# An antibody interface on a Leptospira YceI family protein

The target is a YceI family protein from Leptospira, and the sequence used may be one domain of it. The binding site is a surface formed mostly by strands, where aromatic side chains lie among lysines and glutamates.

Target sequence: MKYFALLFLISGITFTSAIRSESKRWTVNSGKVYFKSESSLETITGEGMTVSGWVDGKSKQIYIEVNLKDLKTPNRLQTSHLHDNYLETGLYPLAIFSGSVSEIKEQGEVKATGSLELHGKKKENVSLTGNLKKDSGSLELLSYFTIKLEDYNIQVPQLLIMKINPEIQVKVKLSLISE

Starting antibody Fv: VH: QVQLVQSGAEVKKPGSSVKVSCKASGGSLSNLVISWVRQAPGQGLEWMGWILPINGAANYAQKFQGRVIITADESSNTAYMELNSLKSEDTAVYYCAKANPPPGSSSIKGIQLYLDIWGQGTMVTVSS VL: DIVLTQTPLSLPVSLGDQASISCRSSQSLVNDFGDELLHWYLQKPGQSPKLLIYKNDYRYSGVPDRFSGSGSGTDFTLKISRVEAEDLGVYFCSQDLYKGRPTFGAGTKLELK

Predicted structure:
Amino acid sequence: MKYFALLFLISGITFTSAIRSESKRWTVNSGKVYFKSESSLETITGEGMTVSGWVDGKSKQIYIEVNLKDLKTPNRLQTSHLHDNYLETGLYPLAIFSGSVSEIKEQGEVKATGSLELHGKKKENVSLTGNLKKDSGSLELLSYFTIKLEDYNIQVPQLLIMKINPEIQVKVKLSLISE
Amino acid sequence: QVQLVQSGAEVKKPGSSVKVSCKASGGSLSNLVISWVRQAPGQGLEWMGWILPINGAANYAQKFQGRVIITADESSNTAYMELNSLKSEDTAVYYCAKANPPPGSSSIKGIQLYLDIWGQGTMVTVSS
Amino acid sequence: DIVLTQTPLSLPVSLGDQASISCRSSQSLVNDFGDELLHWYLQKPGQSPKLLIYKNDYRYSGVPDRFSGSGSGTDFTLKISRVEAEDLGVYFCSQDLYKGRPTFGAGTKLELK
């Protein structure tokens, strides 16, 4: 009887420590994606708001999905070209990042390594960085990175090569809530 | 965390040159943007130029164009700023400082120049 | 070049006071992502400058929450809710809207009365 009680105390301490490790899963509550092509002759900007996904604090996995169909630029004709000629969103409506993340802290830098699928092409070994800050019971994730259109088989017509920078600057801002 | 350690103070005569070193530790110089900023005694901060060591691109303030050379040596993990044809007005503390380019950036247009880590500064005195 | 005008140039305070420092830009500092590219540094006596606030209102890692940035476009403010002795020094604003031509403000010296 005495050895049973001691074993339970040791197990209880270990069990309590294991239970206090993470169980938090963060889901995207809202998101915004901005992009720009900054050339010497013209700057083209755009944005979209349909972002979903999650980050699992236990497994250190991340899955972010952007529905590209609501992407727009300030110019209606540019928006039509973006969808019909560049991204071909009727065929490839989603951009997907999936992979692993560094430790999730409520303030500071986070890193992610994984794959980015865009325009039907999947690029492996993509490394991204972001900053987290706490905001009234949620987390804000802010990330800046650059993509190359050629990596995703996105063609720029020769007549437009001086107006479109093939290196596209991207800003992502996400609101994450825990489950 | 990256640290930046600069070479020691120098006393120079007008017309000569100075070359200040900035050694990075705790991370590769190639993953950074290195800026050079000076401060004359009792004065404000003055931007001189910056370098992106991954491709060697450098940019210089117009005031220093033709007199300043900014370089980086990956093998020693060290950036350098050389200022030629020194004048007494060049008496200042010279700082190196870093920023982090966004992942995938390889051009001047995507660079962010808010400077999060600074070297200790190098006093350069130009006197006749 | 973009001119940054800081006011006041000298700000005498008592410990525990609220302090407010202005930086006015000769043109808008808003970029195509809607970021406000105005940054704040503190240089304590005998030290290198240290980053406090970037992109108007983002506190750098390790900066106390008594520091806050606000403003938009051309008019920016750094506030310190309760000045402590370690906050004394010279505050500089800086902009990087055009990456070949970043500039600094002239500085605001925060000092005891």

Heavy-chain residues carry the prefix H: and light-chain residues L:, numbered sequentially along each chain. Residues without a prefix belong to the target. All structures and binding effects here are computed, and none is measured.

Initially, CDR-H3 lies against Leu128, Thr129 and Tyr144 through Thr146, and also reaches Glu38 and Glu167. CDR-L1 covers Tyr34 through Lys36 and Gln169 through Lys171, while CDR-L2 meets Lys133, Leu142 and Tyr144. Each step makes one or more replacements in the best design so far, called the incumbent.

## The loops facing the strands

Step 1. Once L:Asp57Ser is introduced, the antibody becomes a much weaker predicted binder. This CDR-L2 aspartate has no consistent target contact, and the serine variant cannot be placed reliably on the target. The contacts do not explain the drop, and the starting design stays.

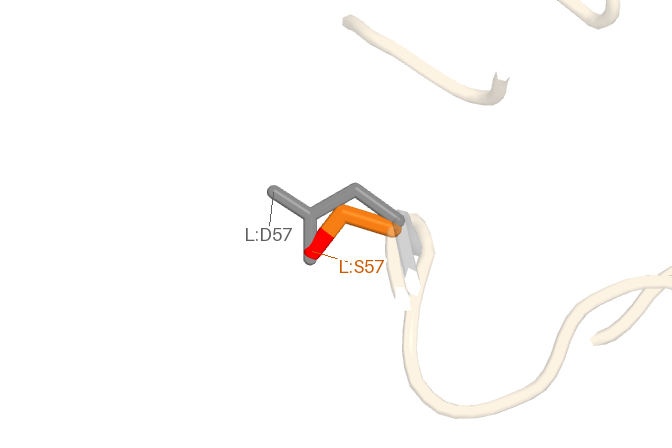
L:Asp57Ser laid onto the incumbent's pose, with the old side chain gray and the new one orange; target residues, blue in these close-ups, are too distant to appear. The close-ups each come from a single predicted structure, whose polar contacts are dashed; the text counts only contacts that most of the models share.

Step 2 combines H:Ser105Lys, L:Phe33Leu, L:Lys55His and L:Tyr58Met. Seemingly, the variant's predicted affinity is far below the incumbent's. H:Ser105 only grazes Thr146, but the other positions are well engaged. L:Phe33 packs against both CDR-L1 stretches of the site, L:Lys55 hydrogen-bonds to Tyr144, and L:Tyr58 rests on Lys133 and Leu142. Losing aromatic surface may be costly, but the variant has no dependable pose and no single replacement can be blamed.

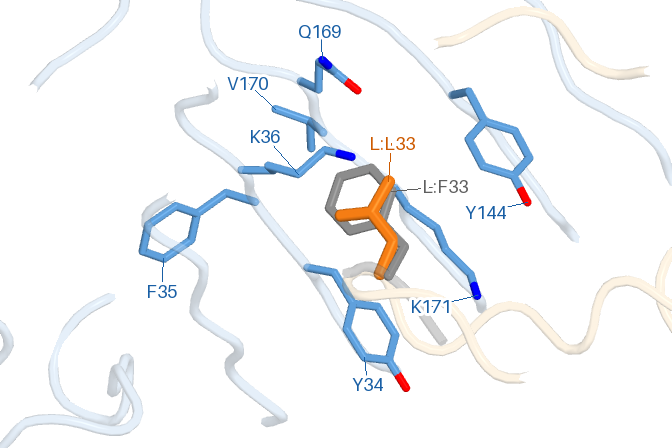
L:Phe33Leu with target Tyr34, Phe35, Lys36, Tyr144 and Gln169 through Lys171.

Step 3. The model suggests that H:Ser107Ala leaves affinity far lower than before. This CDR-H3 serine just brushes Glu167, and alanine removes only its hydroxyl. The variant's placement is uncertain, and so slight a contact does not account for the result.

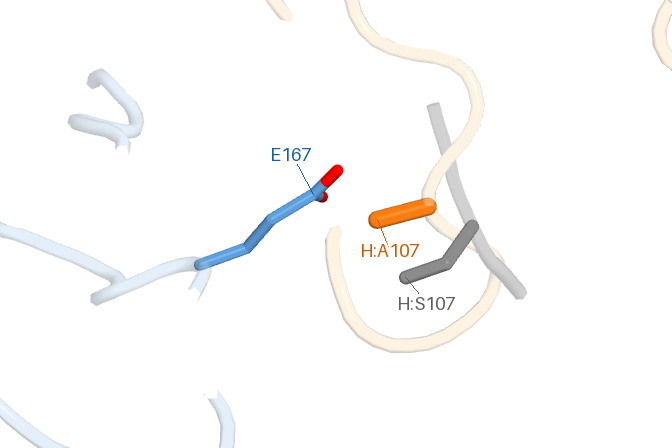
H:Ser107Ala laid onto the incumbent's pose, beside target Glu167.

Step 4. Once H:Pro103Leu, H:Lys109Ser, H:Gln112Glu and L:Phe33Trp are introduced, the antibody is expected to bind much more weakly. In the incumbent, H:Pro103 packs on Leu128, Thr129 and Phe145 and shares a backbone hydrogen bond with Thr146. H:Lys109 lies against Glu38, H:Gln112 skims Tyr144, and L:Phe33 fills its broad patch. Altering CDR-H3 so extensively may disturb its shape, but no reliable complex emerges to show the cause.

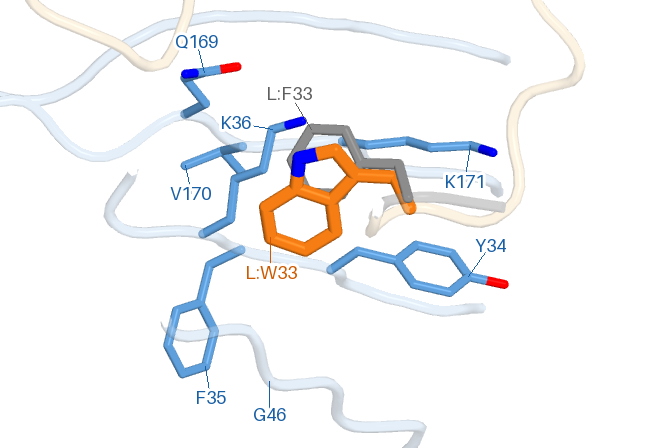
L:Phe33Trp laid onto the incumbent's pose, with target Tyr34 through Lys36, Gly46 and Gln169 through Lys171.

Step 5 brings together H:Ser105Tyr, H:Ser106Arg, L:Phe33Leu and L:Asp35Asn. Seemingly, the computed affinity is far lower than the incumbent's. H:Ser106 originally hydrogen-bonds to Glu167, while L:Asp35 hydrogen-bonds to Tyr144 and forms a salt bridge with Lys171. Neutral asparagine cannot keep that charge pairing. This is one possible cause, alongside the lost phenyl ring and two bulky additions to CDR-H3, and the pose is too doubtful to separate them.

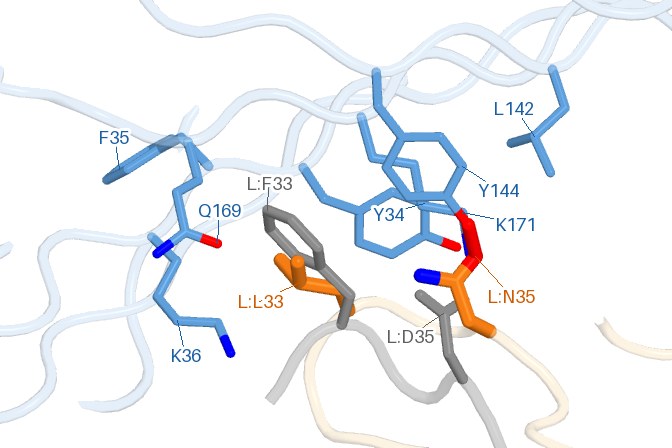
L:Phe33Leu and L:Asp35Asn with target Tyr34 through Lys36, Leu142, Tyr144, Gln169 and Lys171.

Step 6. The model suggests that H:Gly104His with L:Asp35Ile leaves affinity much lower than before. The glycine makes only glancing contact with Thr146, though it may permit a turn that histidine resists. Isoleucine can supply neither the aspartate's hydrogen bond nor its salt bridge. Either change could matter, and the variant has no trustworthy pose.

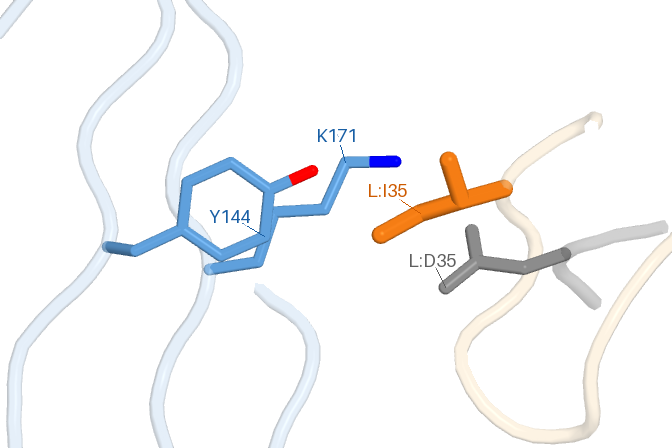
L:Asp35Ile with target Tyr144 and Lys171.

Step 7. Once H:Ser105Met is introduced alone, the antibody becomes a far weaker predicted binder, again without a settled pose. The serine's faint contact with Thr146 explains little. Lysine, tyrosine and methionine here all appear in poorly scoring variants, so room may be limited, although only methionine is tested in isolation.

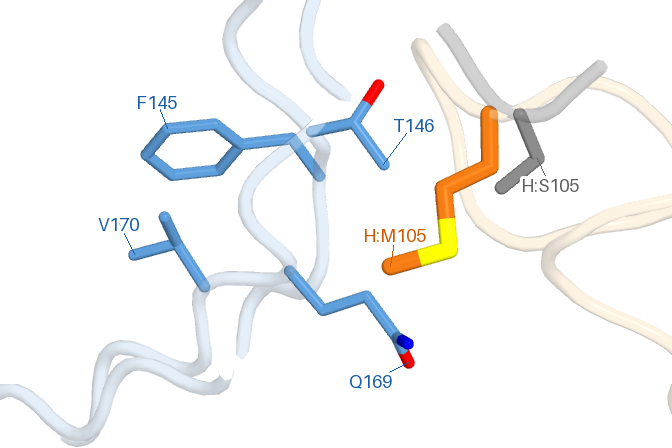
H:Ser105Met with target Phe145, Thr146, Gln169 and Val170.

Step 8 pairs H:Asp116Glu in CDR-H3 with L:Gly100Pro in CDR-L3. Seemingly, the modelled affinity is far below the incumbent's. Neither original residue touches the target consistently, and the variant is not docked with confidence. Proline restricts the backbone, so a change in loop shape is conceivable, but the contacts offer no explanation. The starting design remains the incumbent.

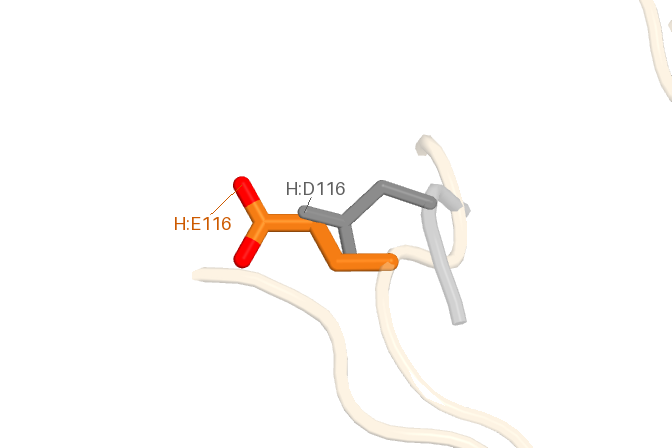
H:Asp116Glu, with no target residue near enough to be drawn.

## The region around CDR-L2

Step 9. The model suggests that L:Tyr54Phe leaves affinity higher than before. This framework tyrosine beside CDR-L2 scarcely reaches Asn131, whereas phenylalanine packs against it. Nearby, L:Arg59 now rests on Gln107, and the backbones of L:Tyr60 and L:Val63 hydrogen-bond to that same loop residue. Removing the hydroxyl may let this whole edge settle closer to the target. The variant becomes the incumbent.

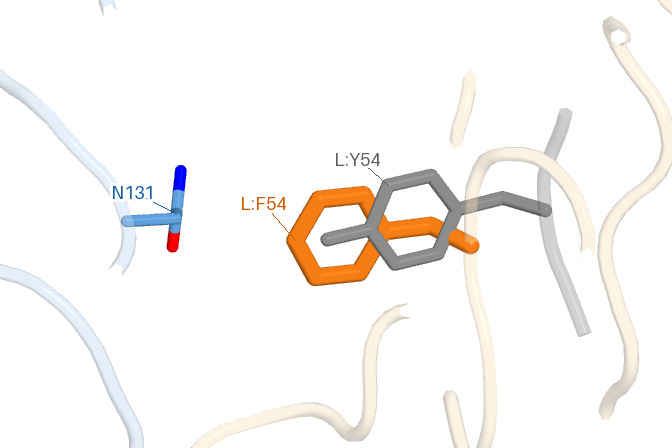
L:Tyr54Phe beside target Asn131.

Step 10. Once L:Tyr60Glu is introduced, the predicted binding becomes neither appreciably tighter nor weaker. Both residues hydrogen-bond to Gln107 through the backbone, which probably explains why such different side chains serve equally. The incumbent keeps its tyrosine.

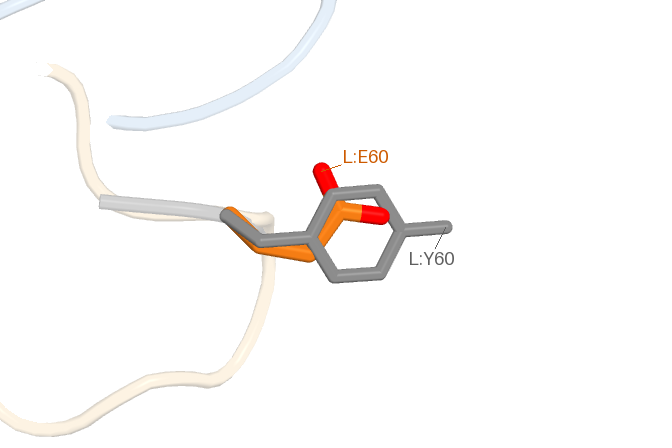
L:Tyr60Glu, with no target residue close enough to appear.

## CDR-H3 and CDR-L1

Step 11 combines H:Pro103Thr and L:Val30Leu. Seemingly, the variant's predicted affinity is lower than the incumbent's. Threonine keeps the packing on Leu128 and Phe145 and the backbone pairing with Thr146, and even adds a hydrogen bond to that residue. Neither valine nor leucine at L:30 has a lasting target contact. The contacts therefore do not explain the decline. Proline's rigidity may help hold the loop, but its effect is not isolated, and neither replacement is kept.

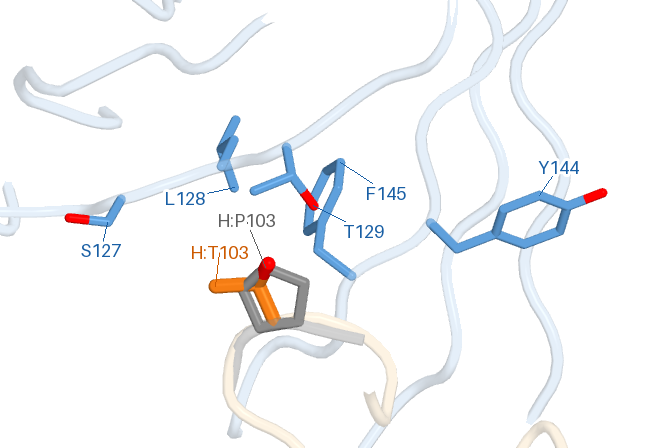
H:Pro103Thr with target Ser127 through Thr129, Tyr144 and Phe145.

Step 12. The model suggests that H:Ser106Thr leaves affinity higher than before. Serine hydrogen-bonds to Glu167 through both its side chain and its backbone, while threonine here shows only the side-chain bond. No new contact accounts for the gain. Threonine retains a hydroxyl suited to the carboxylate, and its branching may steady the loop. The replacement is carried forward.

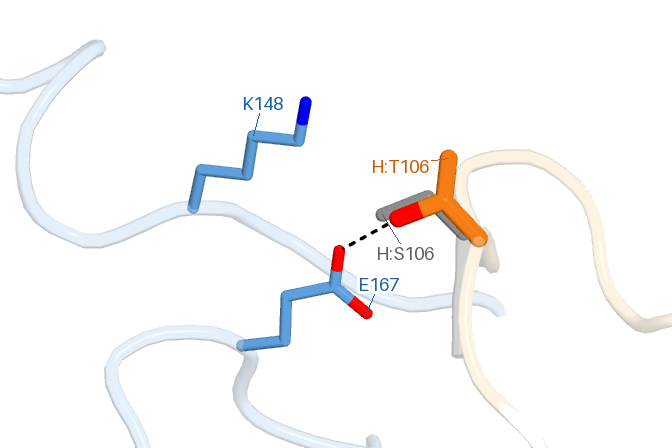
H:Ser106Thr with target Lys148 and Glu167.

Step 13. Once H:Lys109Tyr and L:Gly34Glu are introduced, the antibody becomes a tighter predicted binder. The lysine packs only on Glu38, whereas tyrosine covers Glu38 and Ser39 and hydrogen-bonds to the backbone of Ser40. In CDR-L1, glycine hardly reaches Lys171, but glutamate forms a salt bridge with Lys32 and both packs on and hydrogen-bonds to Tyr34. Each new side chain finds polar partners that suit it, so either or both may contribute. The pair joins the incumbent.

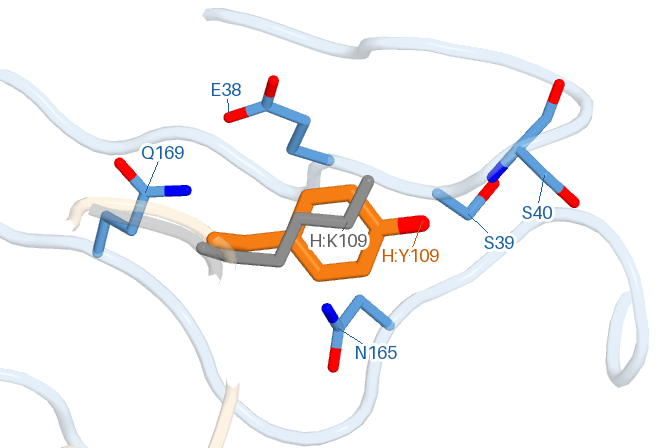
H:Lys109Tyr with target Glu38, Ser39, Ser40, Asn165 and Gln169.

## The light-chain patches at Lys133 and Tyr34

Step 14 combines H:Ser30Ile, H:Pro101Leu, L:Asp57Ser and L:Tyr58Trp. Seemingly, the computed affinity is higher than the incumbent's. Neither heavy-chain position has a steady target contact before or after. L:Asp57, which by now forms a salt bridge with Lys133, gives way to a serine that hydrogen-bonds to it. L:Tyr58 packs on Asn131, Lys133 and Leu142 and hydrogen-bonds to Glu140. Tryptophan gives up that bond but extends the packing to Leu132 and Glu140. Meanwhile, CDR-H3 loses the contact of H:Pro102 with Phe145 and some backbone hydrogen bonding to Thr146.

The broader ring is a plausible contributor, though no replacement is isolated, and all four are kept. L:Asp57Ser alone is strongly unfavorable in step 1, so its effect apparently depends on the surrounding design or is outweighed here.

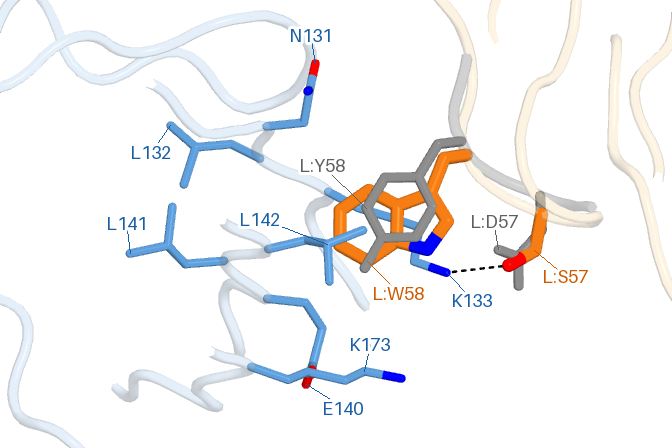
L:Tyr58Trp and L:Asp57Ser with target Asn131 through Lys133, Glu140 through Leu142 and Lys173.

Step 15. The model suggests that L:Phe33Trp leaves affinity about where it was. Tryptophan covers the same residues as phenylalanine, now including Tyr144, and preserves a backbone hydrogen bond to Lys171. However, L:Asp32 loses its packing on Lys36 and Thr45, and L:Glu34 its packing on Tyr34. The larger ring may displace its neighbors without finding new partners. Phenylalanine stays. This tolerance also cautions against blaming tryptophan for the outcome of step 4.

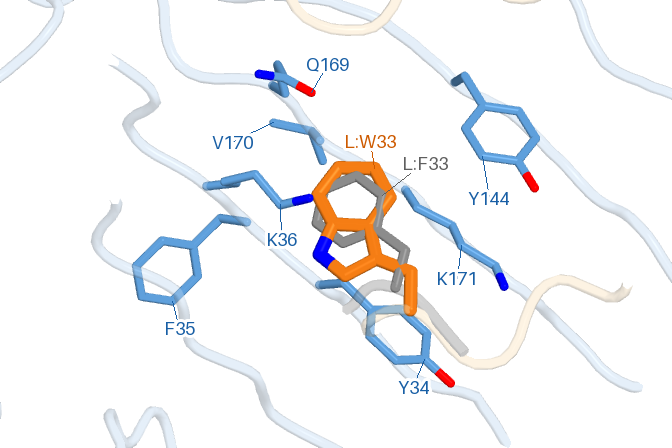
L:Phe33Trp with target Tyr34 through Lys36, Tyr144 and Gln169 through Lys171.

## The complete interface

The best design is the incumbent from step 14. It carries H:Ser30Ile, H:Pro101Leu, H:Ser106Thr, H:Lys109Tyr, L:Gly34Glu, L:Tyr54Phe, L:Asp57Ser and L:Tyr58Trp. Its interface is modelled with confidence, and it is predicted to bind far better than the starting design.

Final sequence: VH: QVQLVQSGAEVKKPGSSVKVSCKASGGSLINLVISWVRQAPGQGLEWMGWILPINGAANYAQKFQGRVIITADESSNTAYMELNSLKSEDTAVYYCAKANLPPGSTSIYGIQLYLDIWGQGTMVTVSS VL: DIVLTQTPLSLPVSLGDQASISCRSSQSLVNDFEDELLHWYLQKPGQSPKLLIFKNSWRYSGVPDRFSGSGSGTDFTLKISRVEAEDLGVYFCSQDLYKGRPTFGAGTKLELK

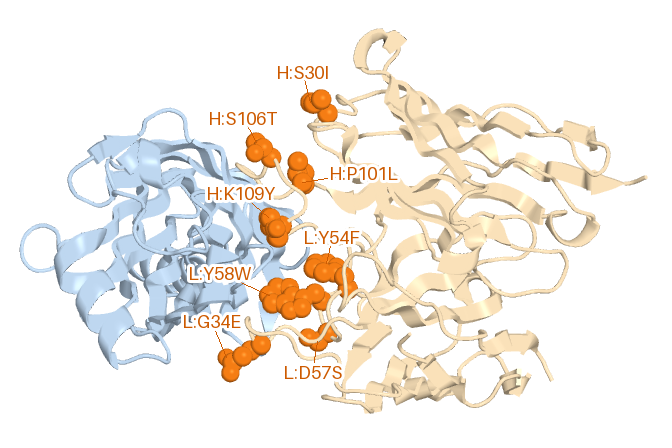
The whole final complex, with the target pale blue, the binder pale orange and side chains that differ from the start as orange spheres.

The predictions favor aromatic side chains spread over the strands. Phenylalanine suffices at L:33 between Tyr34 and Lys171, phenylalanine at L:54 meets Asn131, and tryptophan at L:58 covers Lys133 and Leu142. At the loop beyond Glu38, tyrosine at H:109 provides both packing and a hydrogen bond. The support for the last two comes from combined replacements.

Around these rings, the favored design matches the target's charges. Acids at L:32, L:34 and L:35 pair with Lys36, Lys32 and Lys171, although L:Glu34 also lies near the like-charged Glu47. L:Lys99 pairs with Glu38, and L:Lys55 hydrogen-bonds to Tyr144. CDR-H3 contributes proline at H:103 against Leu128 and Phe145, and threonine at H:106 for Glu167. Gln107 is held largely by the binder's backbone, leaving some freedom at L:60.

On the starting design, the predictions disfavor a large side chain at H:105 and alanine at H:107. Less certainly, they argue against leucine at L:33, removing the charge at L:35, and replacing H:Pro103. Even positions with little target contact deserve care, and a replacement is best judged in the design that will carry it.